Mutations in a nanobody designed against a Paludisphaera DUF6678 family protein

Target, a DUF6678 family protein from Paludisphaera: MRAQERELEAWRRYVARENLVSAMNATKWREATEAMRGLAGGPPGFRIKDLQGLEPGPATVDREWIYHPRPWETIEWLDIGPDLRRDEIIATLKKVGAPISLEGGRVRIWGWLRPGVAPAFL

Starting nanobody binder (both chains numbered sequentially): QVQLQESGGGLVQAGGSLRLSCAASGRKMPPDVIGWFRQAPGTEREFVAAIWQMQQKEYYADSVKGRFTISIDKAKNTVYLQMNSLKPEDTAVYYCAATLQHYLEEPNQYWGQGTQVTVSS

Folding the sequences together gives this model.
Amino acid sequence: MRAQERELEAWRRYVARENLVSAMNATKWREATEAMRGLAGGPPGFRIKDLQGLEPGPATVDREWIYHPRPWETIEWLDIGPDLRRDEIIATLKKVGAPISLEGGRVRIWGWLRPGVAPAFL
Amino acid sequence: QVQLQESGGGLVQAGGSLRLSCAASGRKMPPDVIGWFRQAPGTEREFVAAIWQMQQKEYYADSVKGRFTISIDKAKNTVYLQMNSLKPEDTAVYYCAATLQHYLEEPNQYWGQGTQVTVSS
């Protein structure tokens, strides 16, 4: 079994054990990342919470939208910003069909929903 | 490589008005997007308003629509935030920000140091 397949199998078991609900798929992640790379003014900053990872620190910023060392399906949520282009980011992600909410000054893409989590989807 | 200097903050009574200014310097090319965030104690920075210079398109957070107006004076390289009908919940440090397309040289979004706005009831 390839390392990617073992990791995905482990995430699937975790997802089932924790009763997580999928909000994204590989196609939507690809479309979302491509759209963010193509924004006028360059890709926005983001931070990721992986399913079994720690929450990112408040100063965490990544701008490398084409690279993620694990399958995108393992992302619980991804926060974009703070970025002045907030409304363009929102409109673009709605066009992709990505499930998003506002989290302070950030736009959050939800990969997975835990029991009891009910984001105010835009 | 971009310097942003805010001014115009201060103390104002509820229902009053303030005009914030943000002067941009350090590069010859104007930023693609310029605007404002704010941060109250114990909260994360919140989007307030932005203007896309080429398109002359303005965007506002729902909490400030109809009360705040963003504008730009290209001759002075200065963006303004006119804040009317101010409320105590508008109390925050207001940060100017600017987005450039030259991220290969520098970060693609720059921040000013902030100016305090305090709205008393």

All structures and outcomes were computed, with predicted interfaces rather than assays deciding each comparison.

Step 1. I34V/Y59F/L100D was applied to the starting binder, whose Y59 lay against target D87 while I34 and L100 grazed target L84 and G41, respectively. The combination amounted to a predicted downgrade in binding and was discarded. No reliable pose emerged. Losing the tyrosine hydroxyl beside an aspartate may have mattered, but no mutation was isolated.

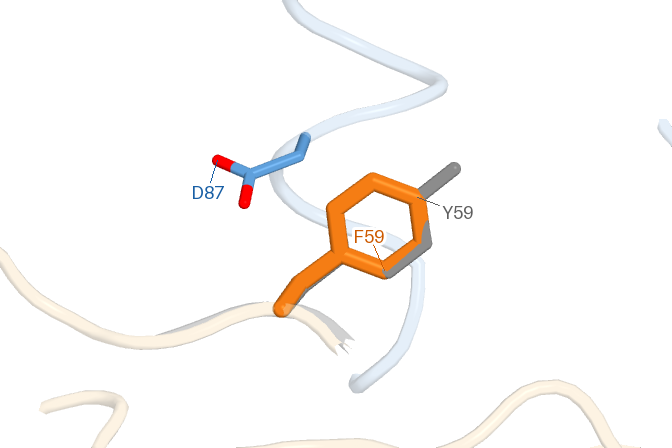
Y59F overlaid on the earlier pose near target D87, with the old side chain gray, the new one orange and the target blue. Dashes in these pictures mark polar contacts in a single prediction; the text counts only contacts that most of the models share.

Step 2. Y59F/T99I/Q109V changed binder Y59, beside target D87, and two CDR3 residues: T99, against target R85, and Q109, hydrogen-bonded to the backbone of target P82 and L84. With these introduced, predicted affinity fell. The variant could not be placed confidently. Valine cannot make glutamine's side-chain hydrogen bonds, one possible cause among the three changes.

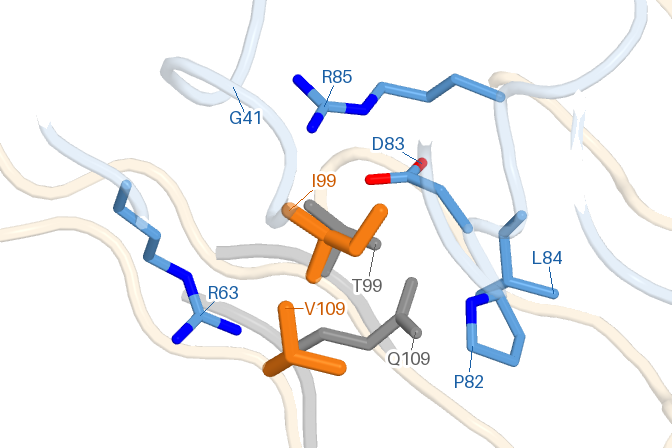
T99I/Q109V overlaid on the earlier pose near target P82, D83, L84 and R85.

Step 3. V33M lengthened a binder CDR1 residue that rested on target L84 and R85. Compared with the current lead, still the starting design, the variant showed a computed loss of affinity. Its pose was uncertain; methionine may have been hard to accommodate among the original neighbors.

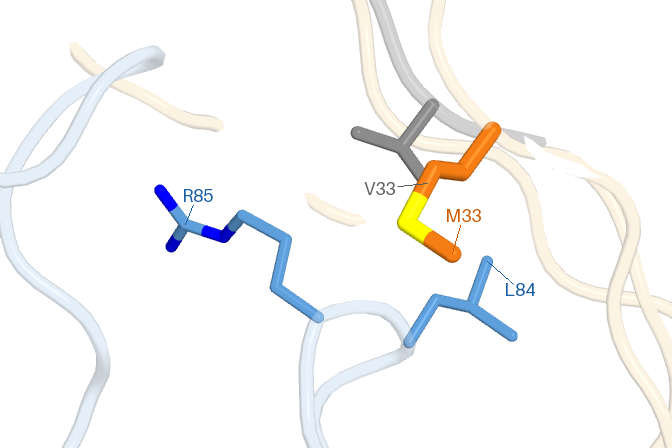
V33M beside target L84 and R85.

Step 4. V33S/L100Y/Y103R replaced binder V33, on target L84 and R85; L100, skimming target G41; and Y103, which had no stable partner. The binder was predicted to hold the target less firmly. No dependable pose was found. Serine could have weakened the nonpolar cover over target L84, although the other mutations may have contributed.

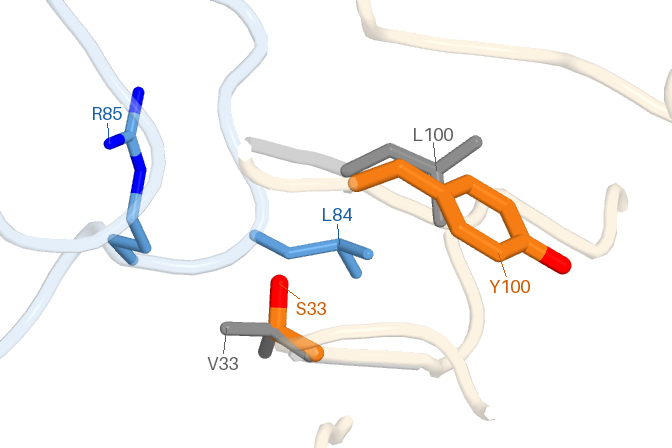
V33S/L100Y overlaid on the earlier pose near target L84 and R85.

Step 5. D32N neutralized a binder CDR1 aspartate that only brushed target G41. The variant was dropped, as it was predicted to bind worse. Its placement was unresolved, and the marginal original contact did not explain the loss.

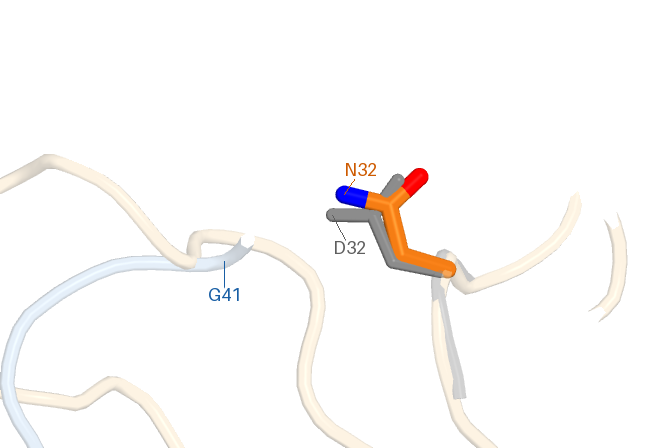
D32N overlaid on the earlier pose near target G41.

Step 6. G35H added a side chain where the binder's glycine lightly touched target L84. Modelled affinity decreased relative to the current lead. No trustworthy pose resulted, but the histidine ring plausibly occupied space needed by the target leucine.

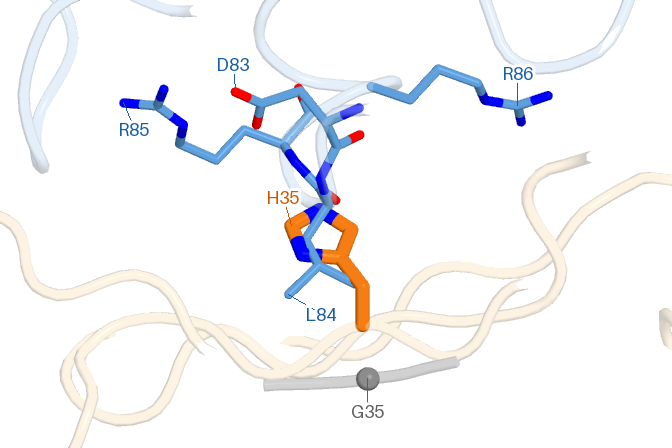
G35H overlaid on the earlier pose near target D83, L84, R85 and R86.

Step 7. P107S replaced a binder CDR3 proline with no persistent target contact. It proved a predicted downgrade in binding, and the complex was poorly defined. Because proline restricts the backbone, serine may have loosened a loop that needed restraint in this background.

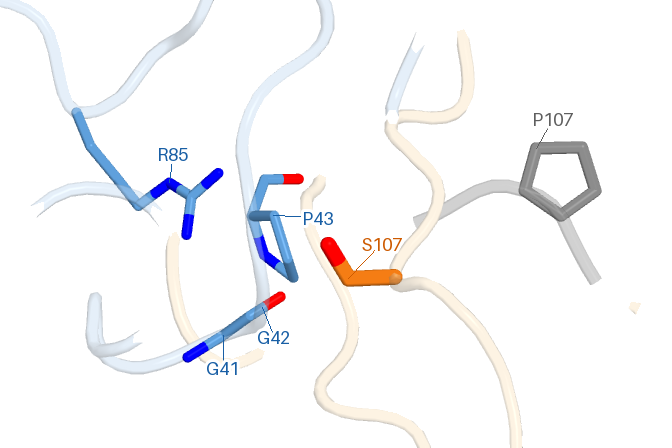
P107S overlaid on the earlier pose near target G41, G42, P43 and R85.

Step 8. Y59F/Y103R/Q109E altered binder Y59, against target D87; the unengaged Y103; and Q109, bonded to the backbone of target P82 and L84. With these in place, computed affinity dropped. No pose was convincing. Glutamate lacks glutamine's hydrogen-bond donor and would suit backbone carbonyls poorly, though its effect was not separated from the others.

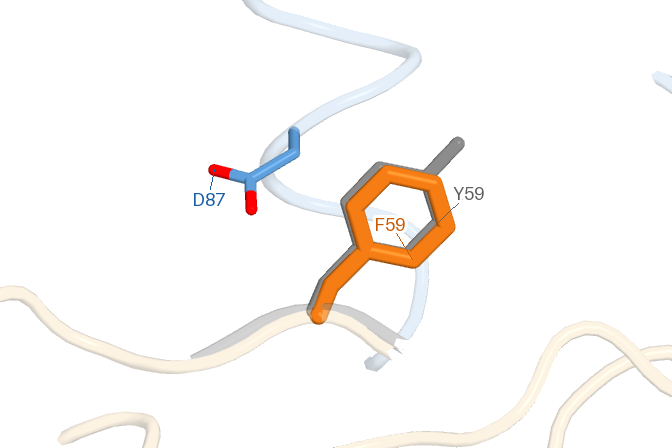
Y59F overlaid on the earlier pose near target D87.

Step 9. A50D/Q101F/Y103N changed binder A50, against target L84; Q101, against target G41; and Y103, which lacked a partner. In comparison with the current lead, the variant showed a predicted loss of affinity, so the starting design remained in place. The new contacts could not be established. Placing a carboxylate beside the target leucine was a plausible, unisolated cause.

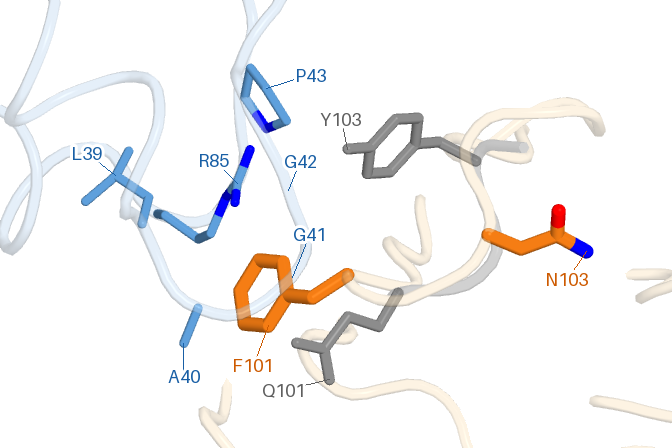
Q101F/Y103N overlaid on the earlier pose near target G41, G42, P43 and R85.

Step 10. T99R replaced the binder CDR3 threonine lying against target R85. The binder was predicted to hold the target far more firmly and became the current lead. R99 formed a salt bridge with target D83, hydrogen-bonded to the backbone of target G41 and lay along target L84 and R85. Arginine's reach and charge probably outweighed repulsion from that nearby R85. Elsewhere, binder E46 met target G104, binder Q109 packed against target L84, and binder E106 formed a salt bridge with target R63. Binder W52 lost contact with target E88, and binder N108 lost its hydrogen bond to the target P43 backbone.

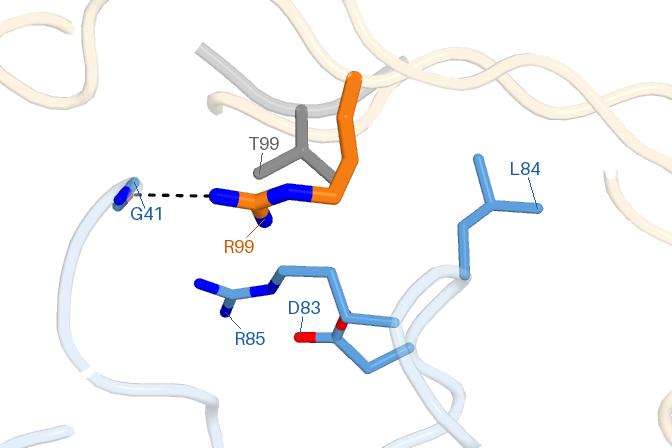
T99R with target G41, D83, L84 and R85.

Step 11. I34M exchanged a binder CDR1 residue that grazed target L84. The variant was predicted to bind better and was kept as the current lead. M34 touched that leucine just as lightly, so the contacts did not explain the gain; altered packing within the nanobody was one possibility.

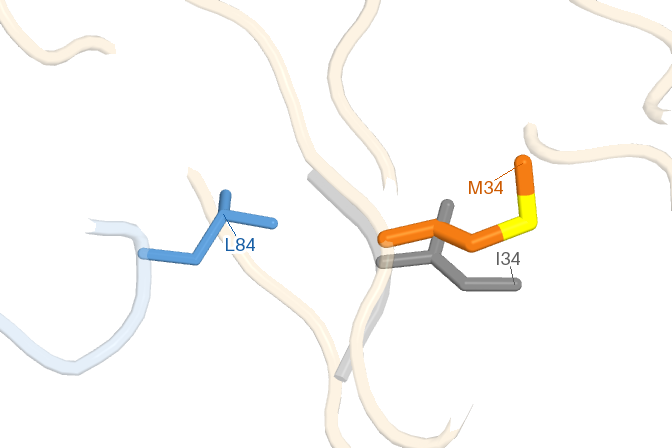
I34M beside target L84.

Step 12. V33M/W52K/E106G changed binder V33, on target L84; W52, against target R85 and, once again, E88; and E106, salt-bridged to target R63. Predicted affinity increased relative to the current lead, and all three mutations were carried forward. M33 covered target L84 and R85, K52 formed a salt bridge with target E88, and G106 had no lasting contact. The new charge pair and broader packing may have outweighed the lost bridge, but no single mutation could be credited. V33M alone had been unfavorable in step 3, so either its effect depended on its surroundings or its companions compensated.

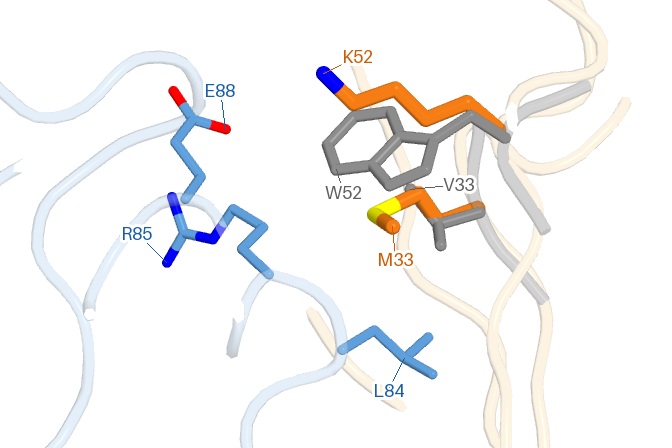
V33M/W52K with target L84, R85 and E88.

Step 13. Q101F/E105G/P107S replaced three binder CDR3 residues that had no stable target contacts in the current lead. The set was neutral for predicted binding and was not retained. F101 and G105 of the binder stayed unengaged. S107 hydrogen-bonded to the target G41 backbone while binder R99 lost its bond there, suggesting an exchange of partners without net benefit.

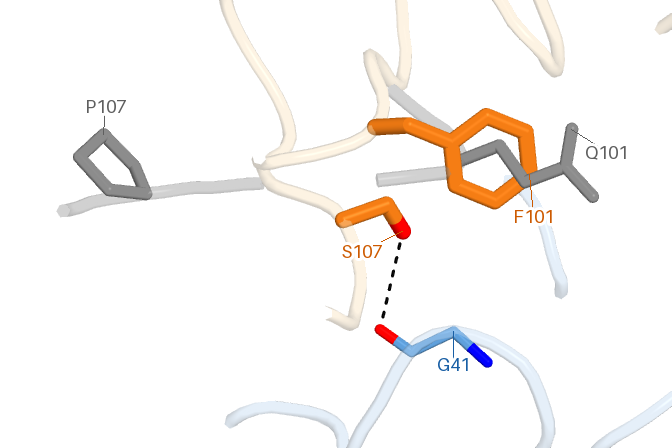
Q101F/P107S near target G41, with the old binder overlaid on the new pose.

Step 14. P107S was made alone, at a binder proline still without a steady partner. With it introduced, computed affinity held about level, and the current lead was unchanged. S107 brushed target R63, and binder N108 gained a hydrogen bond to the target G41 backbone. The contrast with step 7 suggested that the intervening mutations had made the proline dispensable.

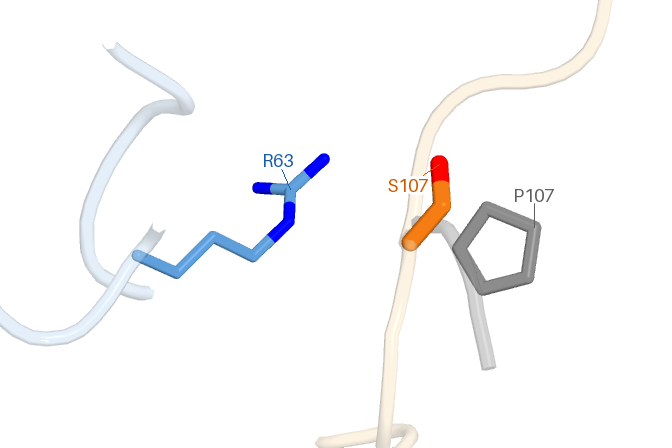
P107S beside target R63.

Step 15. G35S/N108M/Q109E changed binder G35 and N108, in light contact with target L84 and G41, respectively, and Q109, which bonded to the target P82 and L84 backbone and rested on D83 and L84. Against the current lead, the variant showed a large predicted loss of affinity and was discarded. No reliable pose remained. Crowding of target L84 or loss of the glutamine donor would fit steps 2, 6 and 8, although N108M could also have contributed.

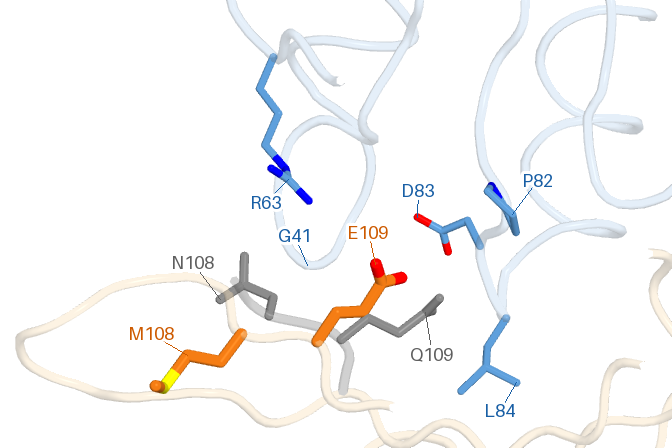
N108M/Q109E overlaid on the earlier pose near target G41, R63, P82, D83 and L84.

Step 16. L104D put a charge at a binder CDR3 position with no consistent target contact. The binder was predicted to hold the target about as firmly, and the mutation was not adopted. D104 was likewise unengaged, probably explaining the tolerance.

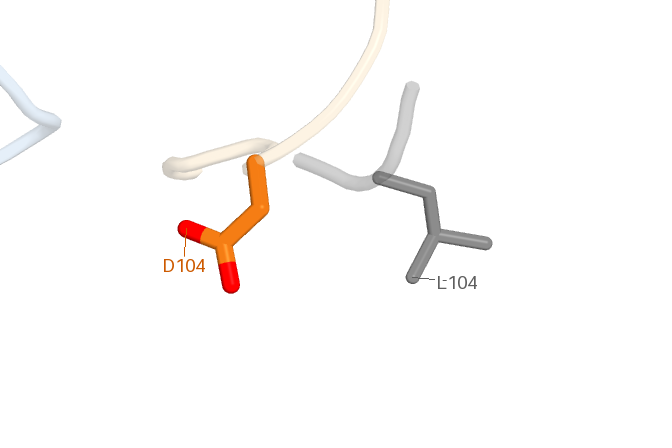
L104D, with the old binder overlaid on the new pose and no target residue close enough to draw.

The best design came from step 12, carried V33M/I34M/W52K/T99R/E106G and was predicted to bind far better than the start, with a confidently modelled interface.

Final sequence: QVQLQESGGGLVQAGGSLRLSCAASGRKMPPDMMGWFRQAPGTEREFVAAIKQMQQKEYYADSVKGRFTISIDKAKNTVYLQMNSLKPEDTAVYYCAARLQHYLEGPNQYWGQGTQVTVSS

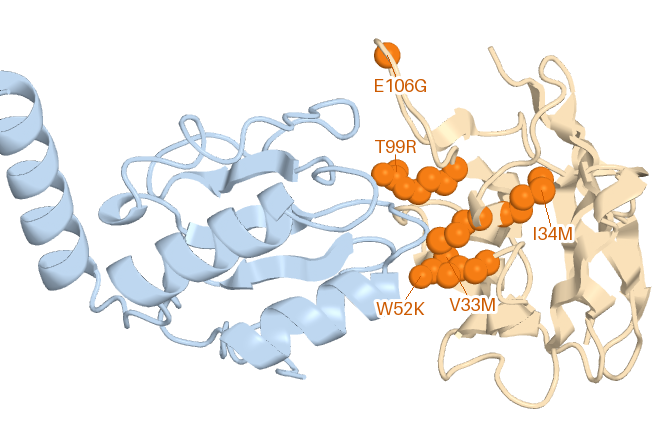
The final complex, with the target pale blue, the binder pale orange and side chains differing from the start as orange spheres.

Overall, the predictions favored a binder that enclosed the target's P82–R85 loop with nonpolar side chains (M33, F37, A97 and W111) and secured it with polar ones. The clearest gain came from arginine at binder position 99, long enough to reach target D83 and G41, while binder Q109 supplied an amide for the loop's backbone. Around this center, binder K52 paired with target E88, and binder E44 with target R47 and R106. The binder's aromatic F47 and Y59 rested on target R86 and D87, and its R45 backbone and E46 met target G105 and G104. Methionine was favored at binder position 34 despite minimal contact.

The predictions disfavored bulk at binder G35 and, in the starting background, D32N. Replacing binder Q109, removing the Y59 hydroxyl and putting an acid at position 50 were also suspect, though tested only in combinations. Changes at binder positions 101, 104, 105 and 107 were tolerated in the final background but brought no predicted gain.